# Varying a nanobody against a Comamonas fucosyltransferase

The target is a 4-alpha-L-fucosyltransferase from Comamonas, or possibly one domain of it. The site lay mostly on beta strands, where aromatic side chains were interspersed with charged ones.

Target sequence: MNTDIMRVEFSHHIDASEADAEGFYEYYYEYDIYRFTLGGLSLVVRSYSDTWEQASVLRLEEAGKSRPLQPKDLKMPLVQQAREHLQSLGKQELRWFNPRHARYDPL

Starting nanobody, 119 residues: EVQLQESGGGLVQAGGSLRLSCAASGRGFRIDTMGWFRQAPGKEREFVAEIWFEESITYYADSVKGRFTISRDNAKNTVYLQMNSLKPEDTAVYYCAAVPPGGYDGGYWGQGTQVTVSS

Predicted complex (target, then binder):
């Protein structure tokens, strides 16, 4: 019996300019990346620290190649399981990048 | 509101190069991704390239991979599209798009810049 288990990788990131002489940043982004993997396919999700209840699905990755999601991808077991995991962490506002409309849509 | 200022379009012979620029300006905004779309007459607008706030993360349409390179100025909300080995099939109006983080708002769009590749 094949019982693939979704793997979750987590990393924390800060992408910021150097502070100026007064201690202000030109830009400051702090966020977490979740990478969910099932059956050789990975889903990459980002959650900003200042809006931790939100998460945005960024892309799918397979064999070192990546693409945005399409509407048909939303039904994948990987996406369903990732959604459940994120919700268990308190991520209640889930979105995905929709390239057809150049925006994030509710997941 | 965010305003997008595009530049760099024009006429070029096949095999030539062009560099498009798009600068985002405005107040109280954050940009998650910026990218380029194009539309040829009688066709639907299609994705070309995008860059996420992490400059090492870029995506390209298959038709432009290896020929186009998108980049972003770390200090500014400006993106560039270097277009090499241009083909007549690349002729289109190129639109810059900017997407705020995870919002329900639609993305912001520039007015477009014409790229014409002659044989």
């Amino acid at each position: 019996m094949n019982t693939d288990i979704m793997r979750v990788e987590f990393s924390h990131h800060i992408d910021a300019s150097e502070a100026d002489a007064e201690g202000f940043y030109e830009y400051y982004y702090e966020y977490d990346i979740y990478r969910f993997t099932l059956g050789g396919l990975s889903l990459v999700v980002r959650s900003y620290s200042d809006t931790w209840e939100q998460a945005s699905v960024l892309r799918l990755e397979e064999a070192g190649k990546s693409r945005p999601l399409q509407p048909k991808d939303l039904k994948m077991p990987l996406v369903q399981q990732a959604r459940e995991h994120l919700q268990s962490l308190g991520k209640q506002e889930l979105r995905w990048f929709n390239p057809r409309h150049a925006r994030y849509d509710p997941l | 509101e965010v305003q997008l200022q595009e530049s760099g379009g024009g006429l070029v012979q096949a095999g030539g190069s062009l560099r498009l620029s798009c600068a985002a300006s405005g107040r109280g905004f954050r940009i998650d991704t910026m990218g380029w779309f194009r539309q040829a007459p009688g066709k639907e607008r299609e994705f070309v390239a995008e860059i996420w706030f992490e400059e090492s993360i870029t995506y390209y349409a298959d038709s432009v991979k290896g020929r186009f390179t998108i980049s972003r100025d770390n200090a500014k909300n400006t993106v560039y599209l270097q277009m090499n080995s241009l083909k007549p099939e690349d002729t289109a109006v190129y639109y810059c798009a900017a997407v705020p983080p995870g919002g329900y708002d639609g993305g912001y769009w520039g007015q477009g810049t014409q790229v014409t590749v002659s044989s």

No structure or outcome here was measured; all are presumably sensible estimates from structure prediction. Numbering runs sequentially along each chain and follows no antibody scheme.

At the start, the binder's CDR1 loop supplied salt bridges through Arg30 and Asp32. In CDR2, Trp52 lay against the target's Leu58, Phe97 and Tyr104, while CDR3 reached the target's Tyr48, Arg95 and Pro106. Each variant was made from, and compared with, the best design so far, called the working design.

## Arg30Asp

Replacing the binder's Arg30 with aspartate was predicted to be damaging. The arginine had rested on the target's Tyr29 and formed a salt bridge with its Asp50. The variant could not be placed reliably, but a short acidic side chain would probably lose the packing and repel Asp50. Arginine stayed.

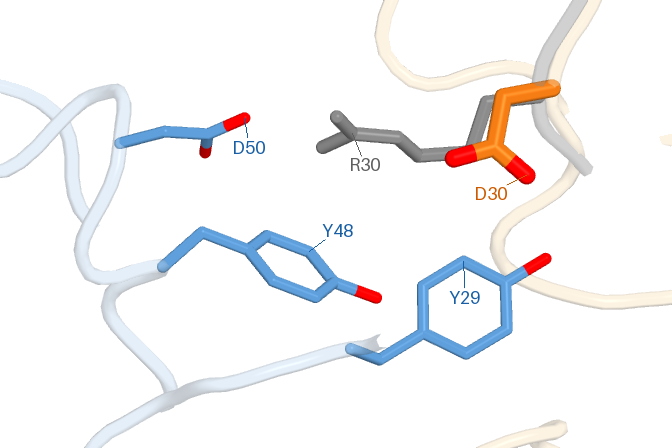
Arg30Asp laid onto the earlier pose, with the old side chain gray, the new one orange and target Tyr29, Tyr48 and Asp50 blue. Here and below, any dashes link polar atoms that lie close in one sampled model; the text counts only contacts that most of the models share.

## Tyr59Phe

Tyr59Phe, in the binder's CDR2, made no appreciable difference to the prediction. Tyrosine had only grazed the target's Ser66, so its hydroxyl may have mattered little, although the variant's pose was too uncertain to confirm this. The working design kept tyrosine.

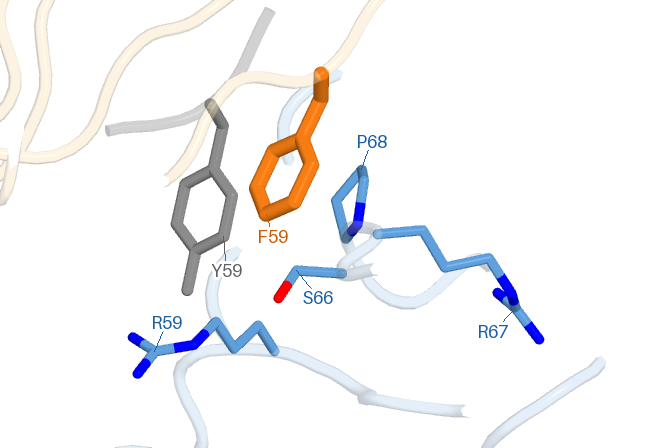
Tyr59Phe near target Arg59, Ser66, Arg67 and Pro68.

## Arg30Tyr, Val99Leu and Pro100Asp

Together, Arg30Tyr, Val99Leu and Pro100Asp came out behind in the prediction. Tyrosine could not reproduce Arg30's salt bridge with the target's Asp50. The binder's Val99 had nestled against the target's Phe97, Ala102, Arg103 and Tyr104, where leucine might fit differently, while Pro100 had scarcely met that tyrosine. No dependable pose emerged, and no single replacement could be blamed. All were dropped.

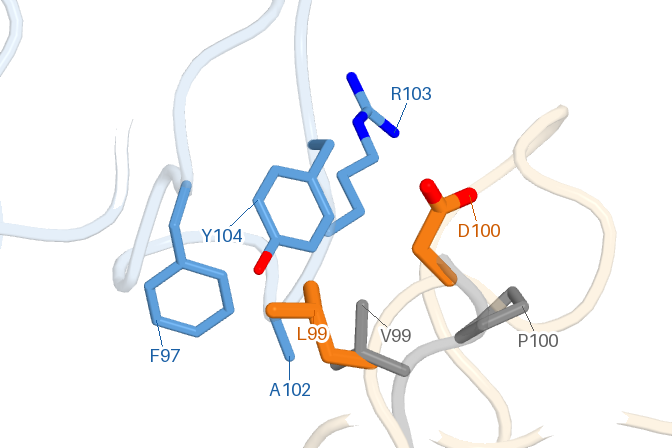
Val99Leu and Pro100Asp laid onto the earlier pose, with target Phe97, Ala102, Arg103 and Tyr104.

## Arg30Phe

With Arg30Phe alone, the nanobody was predicted to bind more weakly, and its placement was uncertain. A ring might still lie on the target's Tyr29, but offers no charge to its Asp50. Every replacement at this position had removed the positive charge, suggesting that the salt bridge mattered in the starting design, which was retained.

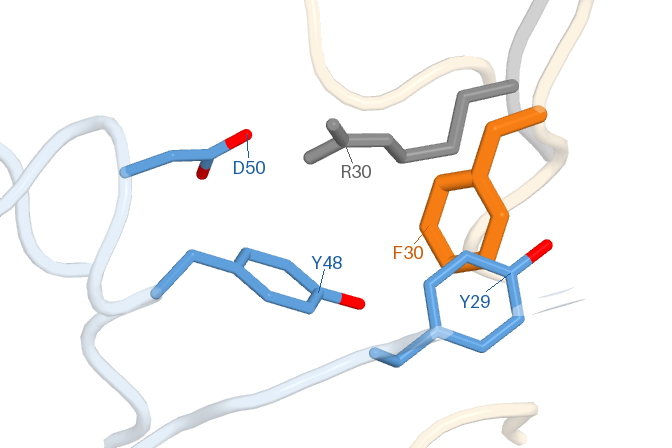
Arg30Phe laid onto the earlier pose, beside target Tyr29, Tyr48 and Asp50.

## Tyr59Pro

The predicted effect of Tyr59Pro was negative, and it was discarded. Losing a faint contact with the target's Ser66 hardly explained this, and there was no trustworthy pose to inspect. Since phenylalanine had been tolerated, the loss of the ring or proline's restriction of the binder's backbone may have been responsible.

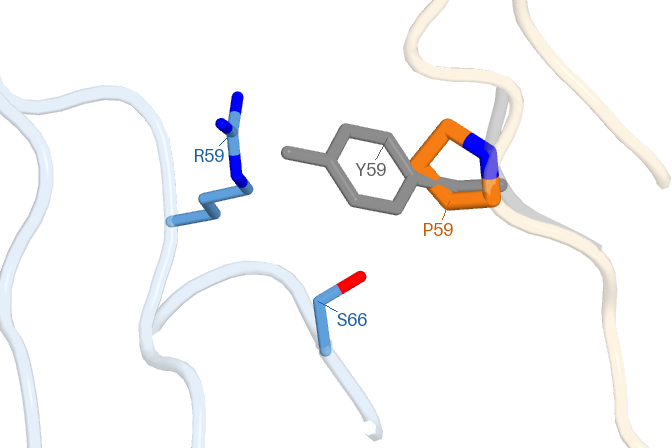
Tyr59Pro laid onto the earlier pose, near target Arg59 and Ser66.

## Asp32Val

Asp32Val, in CDR1, came out behind in the prediction. The binder's aspartate had formed a salt bridge with the target's Arg46 and hydrogen bonds with its Tyr48 and Tyr104, also packing against the latter. Valine's hydrocarbon side chain can make none of those polar bonds, a likely explanation even though the variant's pose was unresolved. Aspartate remained.

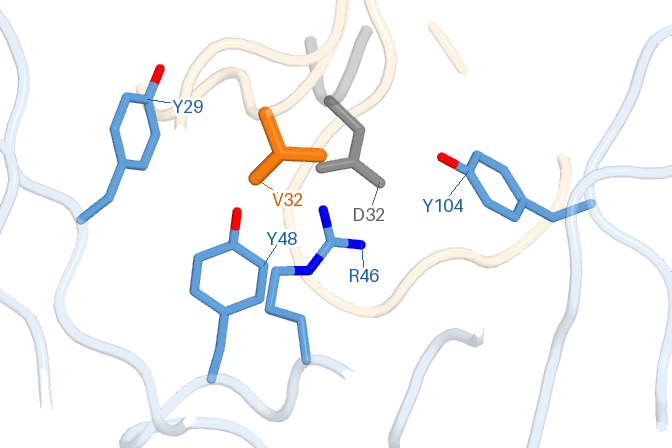
Asp32Val among target Tyr29, Arg46, Tyr48 and Tyr104.

## Asp32Glu

Asp32Glu was predicted to weaken binding and was set aside, also without a reliable pose. Glutamate keeps the charge but carries it one carbon farther out. Taken with valine, this suggested that the target's Arg46, Tyr48 and Tyr104 needed a carboxylate at just the reach of aspartate.

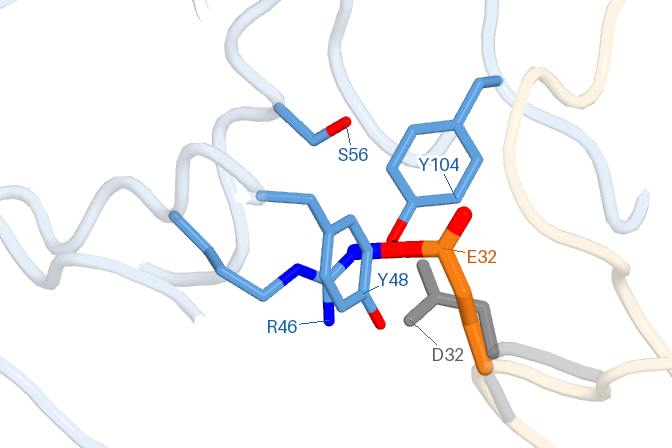
Asp32Glu with target Arg46, Tyr48, Ser56 and Tyr104.

## Glu54Ala, Pro101Arg and Gly102Arg

The combination of Glu54Ala, Pro101Arg and Gly102Arg was predicted to be advantageous and became the working design. In CDR2, Glu54 had packed on the target's Tyr31; alanine lay against both Tyr29 and Tyr31 and hydrogen-bonded to the latter through its backbone. In CDR3, Arg101 preserved proline's contact with the target's Tyr48, adding a salt bridge to Asp50 and a backbone hydrogen bond to Arg95. Position 102 gave up its own backbone bond to Arg95, and the new arginine only brushed the target's Thr51, Gln54 and Arg95.

Elsewhere, the binder's Trp52 gained a hydrogen bond to the target's Tyr104, and its Phe53 and Glu55 settled on target Tyr29 and Tyr31, respectively. Binder Arg30 lost its packing on Tyr29, and Val99 its packing on Phe97. The new salt bridge and a closer CDR2 fit were plausible contributors, but the replacements' shares could not be separated.

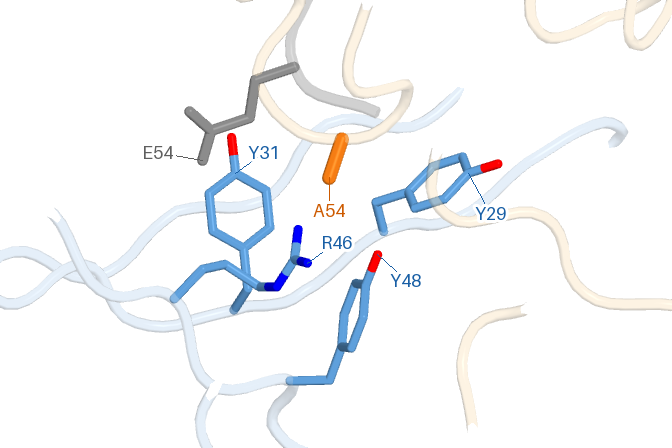
Glu54Ala, with the old binder laid onto the new pose, beside target Tyr29, Tyr31, Arg46 and Tyr48.

## Pro100Glu

Pro100Glu, in CDR3, came out ahead in the prediction and was carried forward. Proline had made marginal contact with the target's Arg95, and glutamate found no lasting partner. The contacts did not explain the gain; releasing proline's constraint on the loop was one possibility.

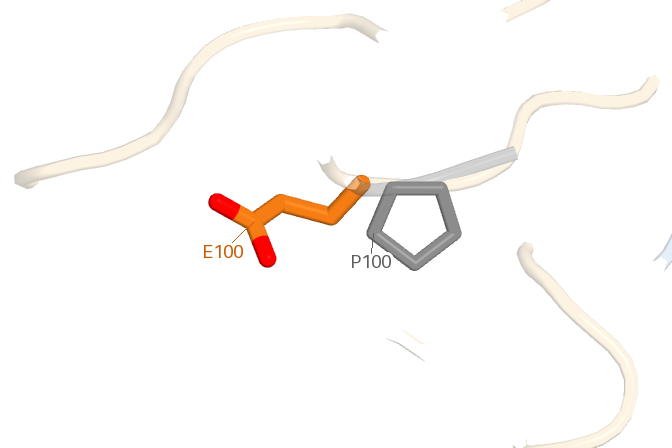
Pro100Glu, with no target residue close enough to be drawn.

## Phe53Arg

Phe53Arg, in CDR2, was predicted to be severely damaging and was not kept. Phenylalanine had lightly touched the target's Asp15 and Tyr29. Arginine packed on Tyr29, but the binder lost hydrogen bonds from Ile31 to target Tyr29 and from Trp52 to target Tyr104, along with Phe37's contact with target Ala102. New contacts through the binder's Val99 and Gly107 apparently did not compensate. The ring may have helped hold the neighbouring loops in position.

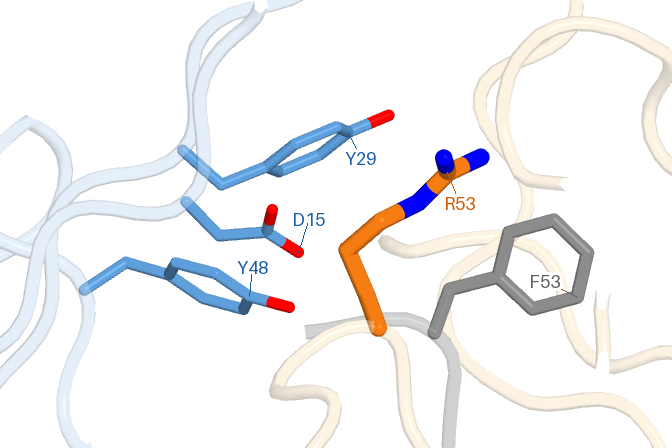
Phe53Arg near target Asp15, Tyr29 and Tyr48.

## Arg101Glu

With Arg101Glu, the binder was predicted to bind more weakly, so arginine stayed. Glutamate still packed on the target's Tyr48 and made the backbone bond to Arg95, but now placed a negative charge beside Asp50. Salt bridges from binder Asp32 to target Arg95 and from binder Arg102 to target Glu53 also disappeared. Attraction turning into repulsion was the likeliest cause.

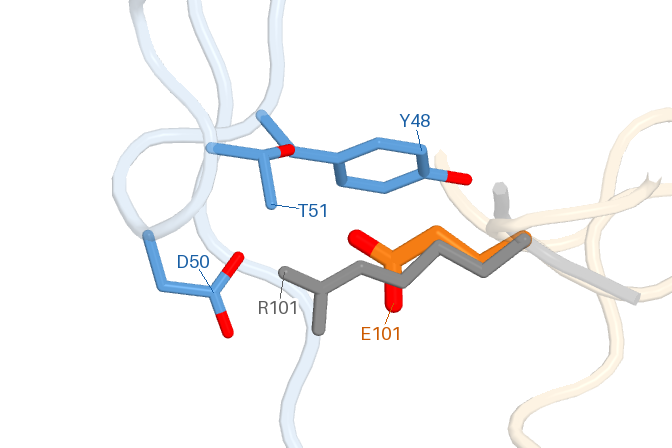
Arg101Glu beside target Tyr48, Asp50 and Thr51.

## Tyr104Glu

Tyr104Glu, in the binder's CDR3, was predicted to be tolerated, but brought no gain and was not adopted. The tyrosine had hydrogen-bonded to the target's Glu93 and packed against its Glu93, Arg95, Tyr104, Asp105 and Pro106. Glutamate held no steady contact, and binder Arg102 lost salt bridges to target Glu53 and Glu93. The contacts left this tolerance unexplained, a reminder that a well-connected residue need not be essential.

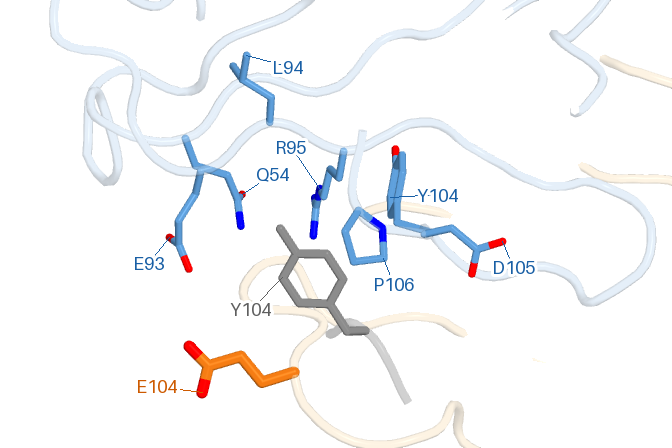
Binder Tyr104Glu with target residues including Glu93, Arg95, Tyr104 and Pro106.

## Gly103Ser

The predicted effect of Gly103Ser, in CDR3, was neutral, and glycine was retained. Both residues bonded to the target's Arg95 through the backbone, which requires no particular side chain. A backbone hydrogen bond appeared between the two chains' Tyr104 residues, perhaps offsetting the loss of binder Arg102's salt bridges to target Glu53 and Glu93.

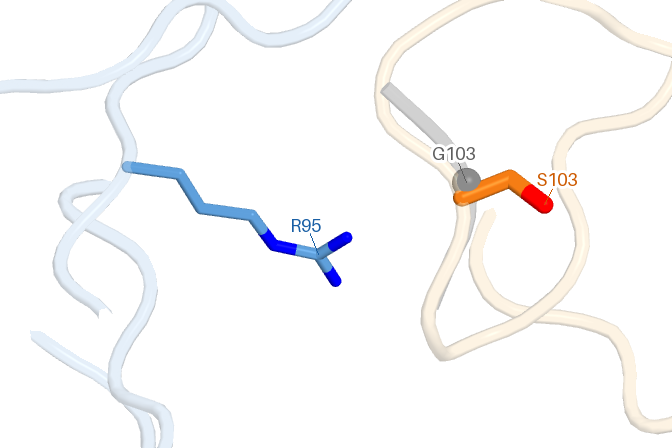
Gly103Ser beside target Arg95.

## Ser56Gly

Ser56Gly, in CDR2, was predicted to tighten binding and entered the working design. Neither residue touched the target consistently, so the contacts offered no reason. Glycine permits backbone angles that other residues disfavor and may have eased the loop's turn.

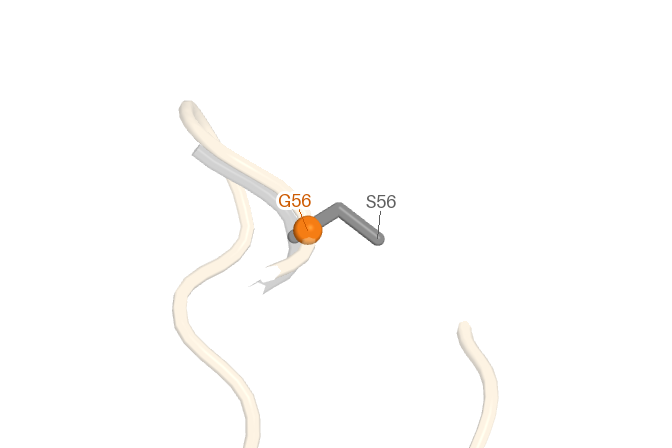
Ser56Gly, with no target residue near enough to be shown.

## Asp105Gly

The binder's Asp105Gly came out ahead in the prediction and was kept. Aspartate and glycine alike only skimmed the target's Arg103, but binder Arg102 gained a backbone hydrogen bond to target Gln54. The benefit may therefore have come indirectly, from a more adaptable CDR3.

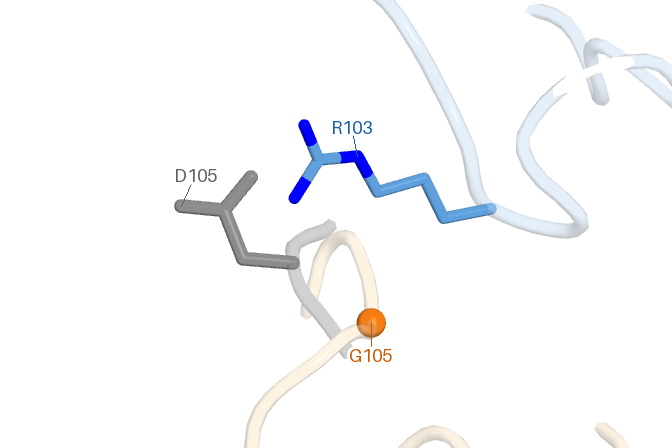
Binder Asp105Gly near target Arg103.

## Ile31Tyr

For Ile31Tyr, in CDR1, the predicted effect was strongly negative, and isoleucine remained. Its backbone had hydrogen-bonded to the target's Tyr29, whereas tyrosine made only glancing contact with target Tyr29 and Tyr48. The binder also lost hydrogen bonds from Trp52 and Tyr104 to target Tyr104, and from Arg102 to target Gln54, though Gly105 gained a backbone bond to target Tyr104. The larger ring probably disturbed the seating of all three loops.

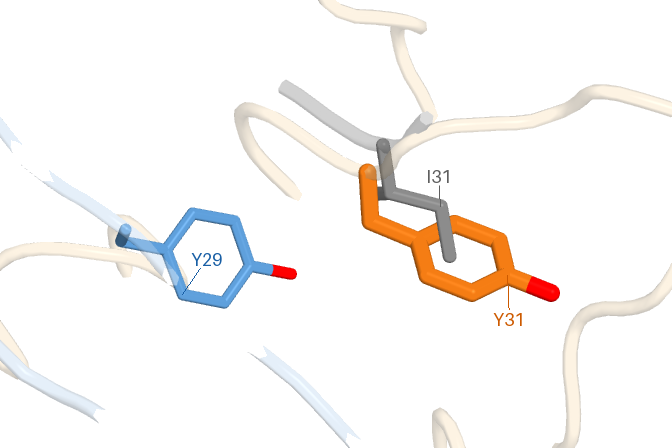
Ile31Tyr beside target Tyr29.

## The final design and what the target wants

The best design carried Glu54Ala, Ser56Gly, Pro100Glu, Pro101Arg, Gly102Arg and Asp105Gly. It came out far ahead of the start in the prediction, with a moderately confident interface.

Final sequence: EVQLQESGGGLVQAGGSLRLSCAASGRGFRIDTMGWFRQAPGKEREFVAEIWFAEGITYYADSVKGRFTISRDNAKNTVYLQMNSLKPEDTAVYYCAAVERRGYGGGYWGQGTQVTVSS

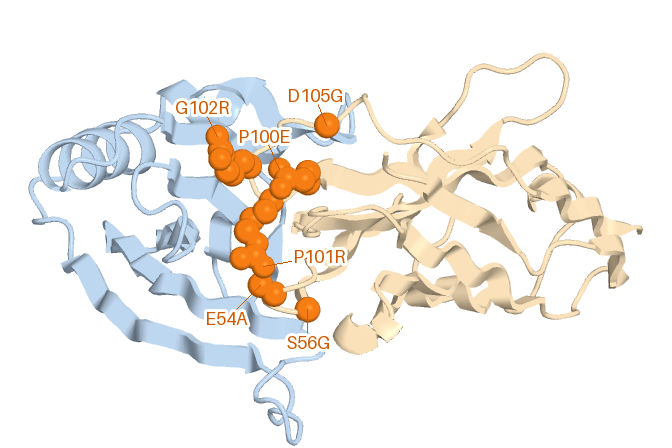
The final complex, with the target pale blue, the binder pale orange and side chains that differ from the start as orange spheres.

The predictions favor precisely placed charges on the binder. Position 32 suited aspartate, bridging to the target's Arg46 and Arg95 and hydrogen-bonding to its Tyr48 and Tyr104. Position 101 suited arginine, lying on target Tyr48 and pairing with Asp50. Arg30 was preferred in the starting design, although it was no longer a main contact at the end.

Around these charges, the modelled interface relied on binder Trp52, never varied, against target Leu58, Phe97 and Tyr104, and on Ile31, Phe53 and Ala54 around target Tyr29. Binder positions 103 and 104 were more forgiving despite their contacts. Where direct contact was faint or absent, the predictions favor glycine at 56 and 105 and glutamate at 100, possibly for the loop shapes they allow.

They disfavor acidic side chains facing the target's Asp50, a longer or nonpolar residue at binder position 32, and proline at 59. Above all, they argue against arginine at 53 and a bulky ring at 31, each of which cost hydrogen bonds well beyond the replaced residue.